# Minibinder variants against a Verrucomicrobiota protein tyrosine phosphatase

The target was a protein tyrosine phosphatase from Verrucomicrobiota.

Target sequence: MEPLHLLFICSKNQWRSTTAEKIYREHPQIKTRSAGTSAKARHTVSTADIQWADLILVMERKHIQRLRASFPAAVKFKDLRVLEIEDRYRFMDPQLVIEIQSAVDPILTEALSNRTDFLEG

Starting binder sequence: LIREIIKRIIRHGRNLLRFLRRAREQMEEIRRMIRELRRRGGPGAEERIRKLQRRLRRRGRLIRAMIVKSIKRLIIKIILQIISHIRARLA

Predicted starting complex, target first:
């Protein structure tokens, strides 16, 4: 089974998206990347990142707006979801970790369930 | 402190309800497929219905587990918020 490709997006790619990437990196059914929407981000999101992703998870609604403005063709049919996680945490802050898990795990359960149904199919 | 805790509870609940709505829609789609197979009948319909019923049961179990996990995480969020608040006041 091909792993599910998750792309986590915030502005600077320093704290929120890198924490999310680390949390889910070890999951056997998932591959993760993280990026930022800012030109000054640690890793600025590229068309290649978007094309690689099966599911794009952004920290705030403004990040979806930026992706649609900068990459309209690449994101046109992509599954984009907003996690609503504020920029007030440092890398691996326990509060950030639990916020990420609370937002992501239901989405991931849904996505992986659909793939399991396909396999049984 | 209290106002922030209330905001976290509301946001957490909204996200959980969004998950439950999507899960309900997906399960209703499977139920519609079962109803269509029962209406049409034919060879193999009974086996396909049993397969879809197993899918419904599996999804139900996953949804219940996610609800339990979500409640546990909400409790942890509140505890961590309280600890953070106390530390800030003692610093």
């Amino acid at each position: 089974m091909e792993p599910l490709h998750l792309l986590f997006i915030c502005s600077k790619n320093q704290w929120r998206s890198t924490t999310a990437e680390k949390i889910y990196r070890e999951h056997p059914q998932i591959k993760t990347r993280s990026a930022g929407t800012s030109a000054k981000a640690r890793h600025t999101v590229s068309t290649a990142d978007i094309q690689w992703a099966d599911l794009i998870l952004v920290m705030e609604r403004k990040h979806i707006q930026r992706l649609r403005a900068s990459f309209p063709a690449a994101v046109k049919f992509k599954d984009l979801r907003v996690l609503e996680i504020e920029d007030r945490y440092r890398f691996m802050d326990p509060q950030l970790v639990i916020e990420i898990q609370s937002a992501v795990d239901p989405i991931l359960t849904e996505a992986l369930s659909n793939r399991t149904d396909f396999l049984e199919g | 402190l209290i106002r922030e805790i209330i905001k976290r509870i509301i946001r957490h609940g909204r996200n959980l309800l969004r998950f439950l709505r999507r899960a309900r829609e997906q399960m209703e789609e499977i139920r519609r497929m079962i109803r269509e197979l029962r209406r049409r009948g034919g060879p193999g319909a009974e086996e396909r219905i049993r397969k879809l019923q197993r899918r419904l049961r599996r999804r139900g179990r996953l949804i219940r587990a996610m609800i339990v996990k979500s409640i546990k995480r909400l409790i942890i969020k509140i505890i961590l918020q309280i600890i953070s608040h106390i530390r800030a006041r003692l610093a």

All structures and binding outcomes here were computed predictions, not experimental measurements.

## 1. R59E

In the starting design, the initial running best, R59 on binder helix 2 hydrogen-bonded to target N114 and formed a salt bridge with D117. With R59E, predicted binding deteriorated sharply. The variant could not be placed reliably, perhaps because glutamate put a negative charge beside D117. The mutation was dropped.

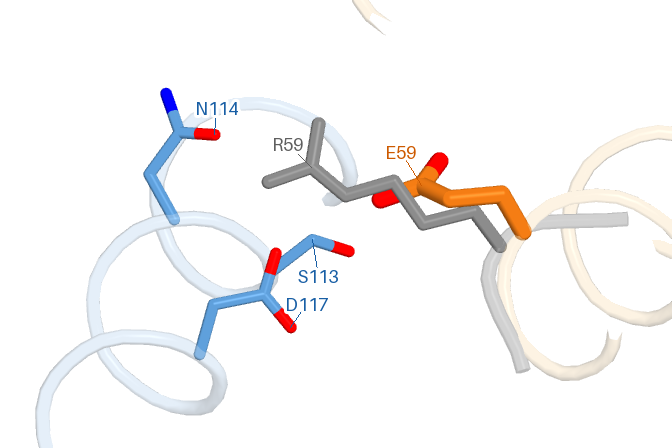
R59E overlaid on the earlier pose, with the old side chain gray, the new one orange and target S113, N114 and D117 blue. Here and below, any dashes link polar atoms that lie close in one sampled model; some don't hold up in repeat predictions, and the text doesn't count them.

## 2. R59K

The same binder arginine, partner of target N114 and D117, became lysine. Relative to the running best, R59K was predicted to bind better. K59 hydrogen-bonded to target S113 and N114, although the D117 salt bridge disappeared, as did binder R55's packing against D117. A shorter positive side chain may have suited these polar neighbours. R59K was carried forward.

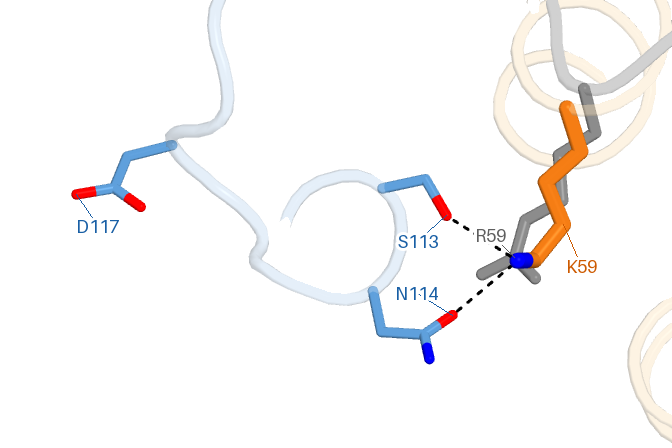
R59K beside target S113, N114 and D117.

## 3. I76M

Binder I76, on helix 2, rested against target I98. Between the running best and the I76M variant, neither was the better predicted binder. Methionine kept the contact, suggesting that either hydrophobic side chain could cover I98. Isoleucine stayed.

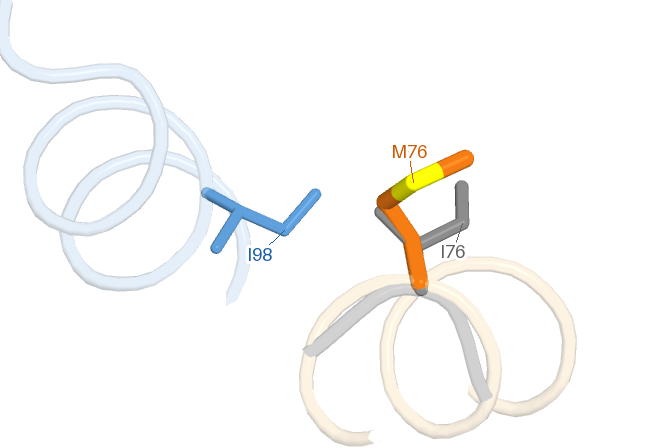
I76M beside target I98.

## 4. E36R and M66I

Binder E36, on helix 1, had no consistent target contact, while M66, on helix 2, lay against target D105 and P106. With E36R and M66I, predicted binding fell far below the running best. No dependable binding arrangement emerged. Branched isoleucine may have fitted less well than flexible methionine, but the charge reversal could also have mattered. Neither was kept.

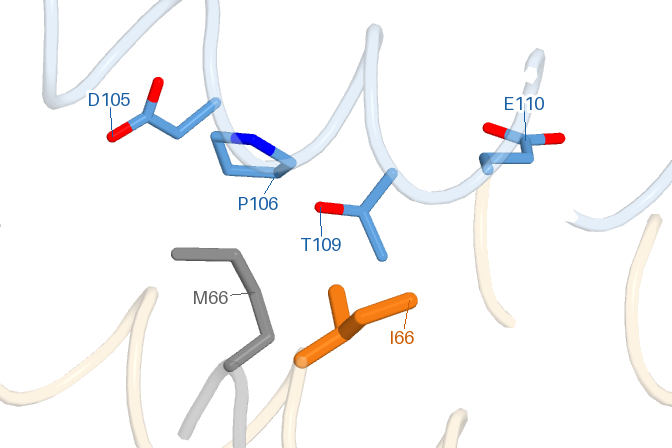
M66I beside target D105, P106, T109 and E110.

## 5. R22K and S84H

Binder R22, on helix 1, packed and formed a salt bridge with target E110, close to the target's positive R81. Binder S84, on helix 2, grazed target Q95. Relative to the running best, R22K with S84H was expected to bind far worse.

K22 lost E110 but remained near R81, and H84 still only grazed Q95. Hydrogen bonds from binder R8 to target Y89 and binder Q26 to target E110 also vanished. These losses plausibly contributed, though neither mutation was isolated. Both were discarded.

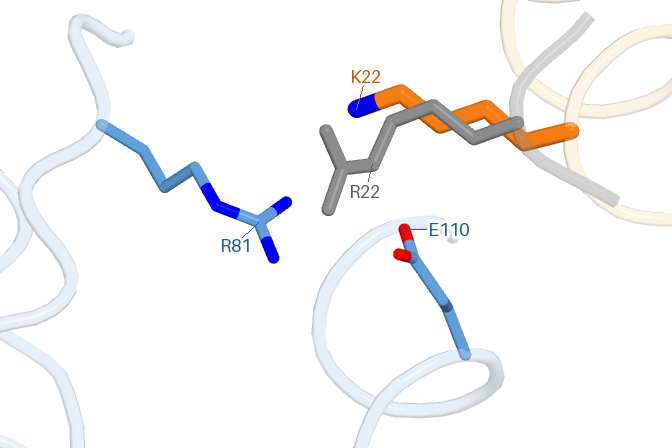
R22K beside target R81 and E110.

## 6. K59L and R61Y

On binder helix 2, K59 hydrogen-bonded to target S113 and N114, and R61 paired with target E120. Of the running best and the K59L/R61Y variant, the better predicted binder was the running best.

L59 merely brushed S113, Y61 found no lasting partner, and binder Q26 switched its hydrogen bond from target E110 to N114. Removing two positive side chains probably suited this polar, acidic stretch poorly. The pair was dropped.

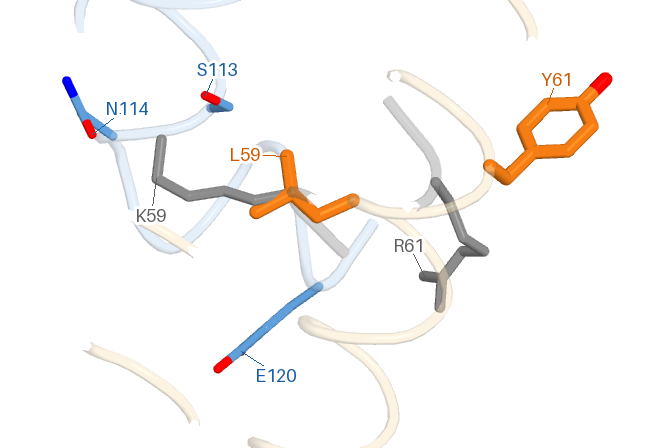
K59L and R61Y beside target S113, N114 and E120.

## 7. E4D and F19Y

On binder helix 1, E4 formed a salt bridge with target R88, and F19 lay against target P106. With E4D and F19Y, modelled binding deteriorated greatly versus the running best. The binder's placement became uncertain. Aspartate may have been too short for R88, or tyrosine's hydroxyl hard to accommodate near P106. Neither was retained.

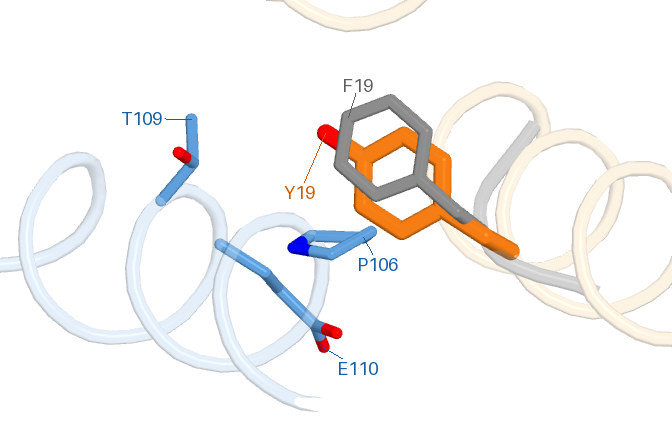
F19Y overlaid on the earlier pose, beside target P106, T109 and E110.

## 8. R11K and L80K

Binder R11, on helix 1, lightly touched target E84 and E99. Binder L80, on helix 2, nestled against target P94, Q95 and I98, with a backbone hydrogen bond to Q95. Relative to the running best, R11K with L80K was predicted to bind much worse. No reliable complex emerged. Burying a charge at leucine's site was a plausible cost, although R11K could have contributed. Both were dropped.

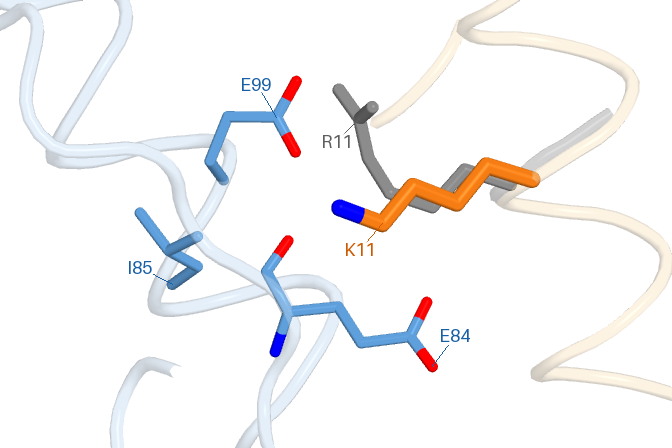
R11K overlaid on the earlier pose, beside target E84, I85 and E99.

## 9. E4L and R58E

Binder E4 paired with target R88, while R58, on helix 2, hydrogen-bonded to the backbone of target S113. Of the running best and the E4L/R58E variant, the better predicted binder was the running best, by far. The variant had no convincing placement. Leucine cannot form a salt bridge, and glutamate cannot donate arginine's hydrogen bond, so either change could have been responsible. Neither was kept.

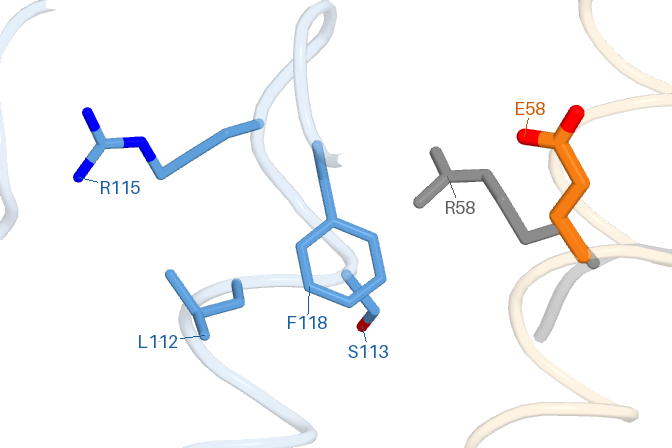
R58E overlaid on the earlier pose, beside target L112, S113, R115 and F118.

## 10. R8G and R22K

Binder R8, on helix 1, hydrogen-bonded to target Y89 and paired with E99, near the positive R88. Binder R22 paired with target E110. With R8G and R22K, predicted binding deteriorated versus the running best.

G8 made no regular contact, and binder Q26 shifted its hydrogen bond from target E110 to N114. Unlike in design 5, K22 kept its packing and salt bridge with E110, so lysine did not necessarily break them. Lost R8 contacts or glycine's poor helix propensity may have hurt, though R22K remained suspect. Both were discarded.

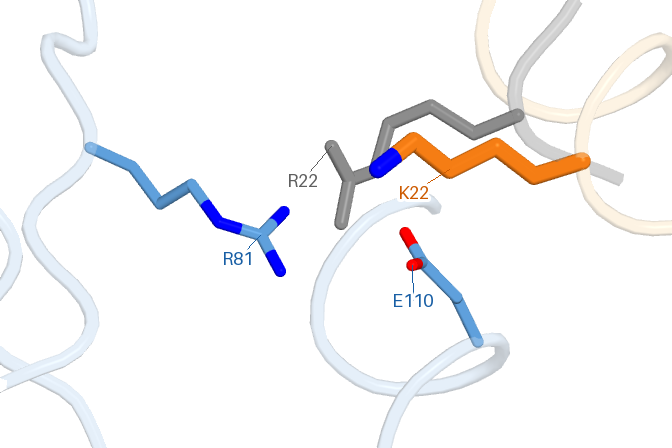
R22K beside target R81 and E110.

## 11. L62V and L80E

On binder helix 2, L62 leaned on target S113 and F118, and L80 on target P94, Q95 and I98. Relative to the running best, L62V with L80E was expected to bind far worse. Its position on the target was unresolved. As in design 8, a charge at position 80 may have disrupted nonpolar packing, while the smaller valine could have left a gap. Both leucines stayed.

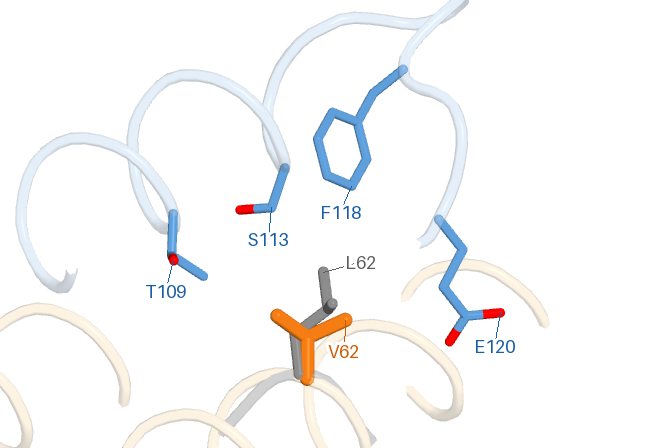
L62V overlaid on the earlier pose, beside target T109, S113, F118 and E120.

## 12. R11K and R58F

Binder R11 skimmed target E84 and E99, and binder R58 bonded to target S113's backbone. Of the running best and the R11K/R58F variant, the running best was much the better predicted binder. The variant's contacts could not be assigned reliably. Phenylalanine, like glutamate, could not replace R58's hydrogen bond, which offered one explanation, but R11K had also featured in design 8. Neither was retained.

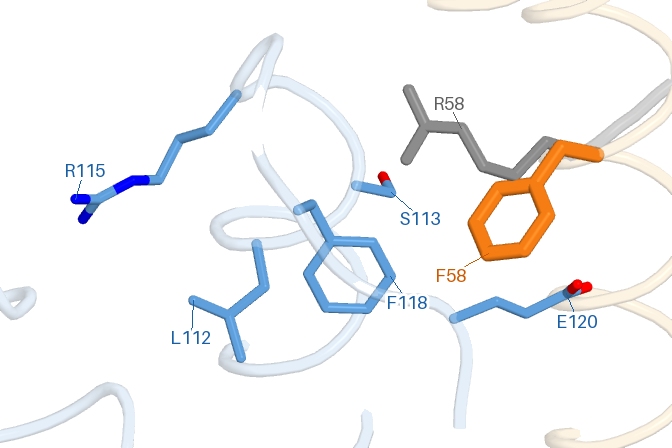
R58F overlaid on the earlier pose, beside target L112, S113, R115, F118 and E120.

## 13. A23M and R73Y

Binder A23, on helix 1, had no stable target contact. Binder R73, on helix 2, lay across target I98, Q101, S102 and D105, forming a salt bridge with the last. With A23M and R73Y, predicted binding improved over the running best.

M23 reached target E110, while Y73 preserved the packing and hydrogen-bonded to D105. Binder F19 also gained packing against E110, and binder K69 packed and formed a salt bridge with D105, although L80 lost its backbone bond to target Q95. Broader packing, with K69 taking over the charge pairing, likely helped. Both were carried forward, with their separate contributions unknown.

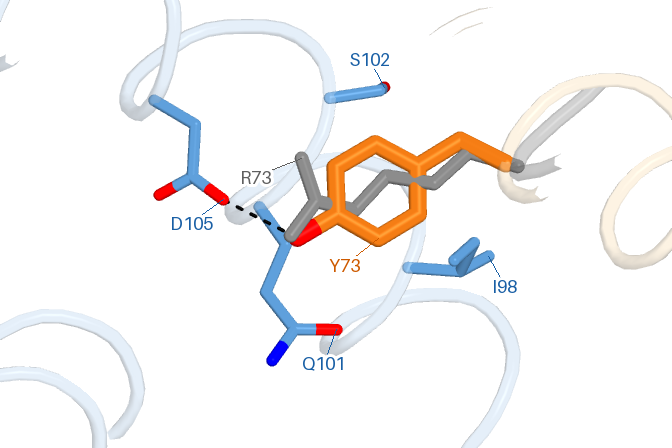
R73Y beside target I98, Q101, S102 and D105.

## 14. Q26H and K77A

Binder Q26, on helix 1, hydrogen-bonded to target E110. Binder K77, on helix 2, packed against target I98 and E99, with a salt bridge to E99 and a hydrogen bond to S102. Relative to the running best, Q26H with K77A was predicted to bind better.

H26 packed against and hydrogen-bonded to target E110 and N114, and A77 made a backbone hydrogen bond to target Q95. Binder R8 gained packing against Q95, and binder H12 packed and hydrogen-bonded with E99. Together these gains apparently outweighed the loss of K77's contacts and of salt bridges from binder R11 and R61 to target E86 and E120, respectively. Both mutations were kept.

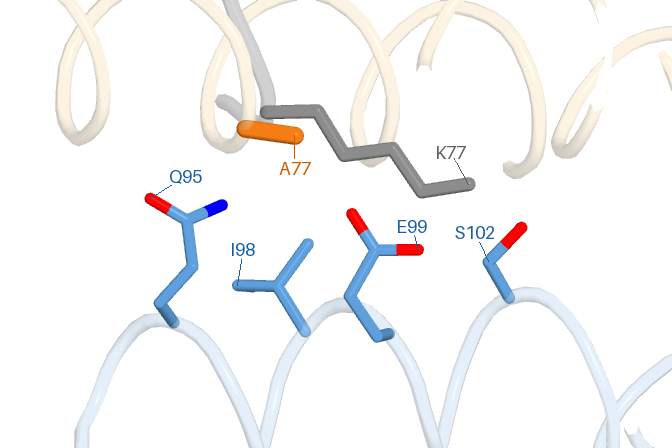
K77A beside target Q95, I98, E99 and S102.

## 15. H26E and R55K

Binder H26 engaged target E110 and N114, while R55, on helix 2, had no steady partner. Of the running best and the H26E/R55K variant, neither was the better predicted binder.

E26 retained E110 packing and the N114 hydrogen bond, and K55 grazed target S113 and N114. Binder R61 regained target E120, and binder L62 regained target F118, perhaps offsetting repulsion between E26 and E110. The running best stood.

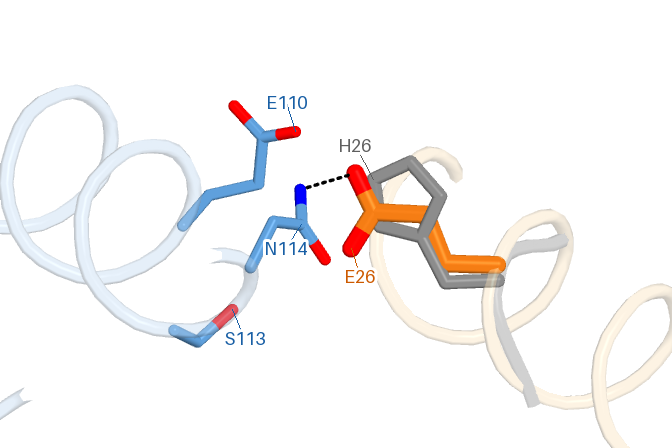
H26E beside target E110, S113 and N114.

## 16. R18E and H26R

Binder R18, on helix 1, paired with target E84 near the target's own R61, while binder H26 contacted target E110 and N114. With R18E and H26R, predicted binding held about steady versus the running best.

E18 had no consistent partner, but binder R26 and R55 both formed salt bridges with target D117. Target Q95 lost packing from binder R8 and backbone bonds from binder A77 and Q81. The new bridges and relief of repulsion near target R61 may have balanced the losses. Neither mutation was adopted.

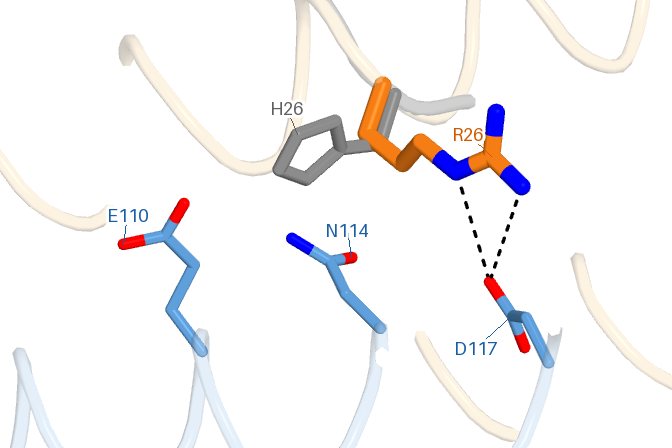
H26R beside target E110, N114 and D117.

## What the target wants from a binder

Design 14 was the overall best. It carried A23M, Q26H, R59K, R73Y and K77A, and was predicted to bind far better than the start.

Final binder sequence: LIREIIKRIIRHGRNLLRFLRRMREHMEEIRRMIRELRRRGGPGAEERIRKLQRRLRRKGRLIRAMIVKSIKYLIIAIILQIISHIRARLA

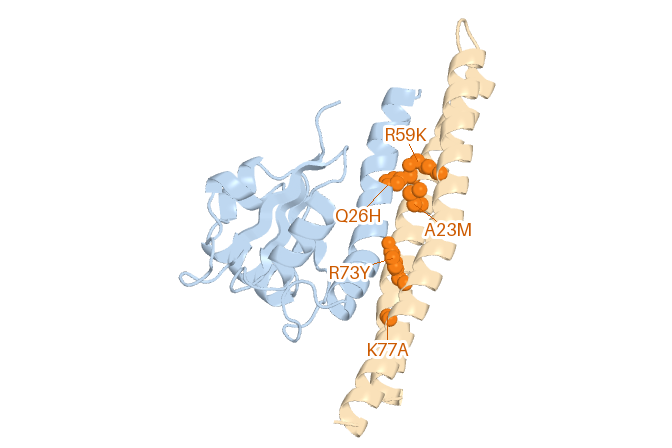
The final complex, with the target pale blue, the binder pale orange and side chains that differ from the start as orange spheres.

The predictions favored hydrophobic and aromatic packing along target P94 to E110, supplied by binder F19, M23, L62, M66, Y73, I76 and L80. Around these, they favored positive side chains facing acidic ones: binder R8 and R11 at target E99, R14 and R18 at E84, and K69 at D105. Binder H12 and N15 added hydrogen bonds at target S102, as did H26 and K59 at target N114.

Lysine at binder position 59 was the only predicted gain traced to a single mutation. Position 76 accepted methionine, and position 26 accommodated several polar side chains in paired mutations.

The predictions argued most directly against glutamate at binder position 59. With less certainty, because the mutations came in pairs, they also disfavored charge at 80, loss of arginine at 8 or 58, and even conservative replacements at 4, 11, 19, 22, 62 and 66.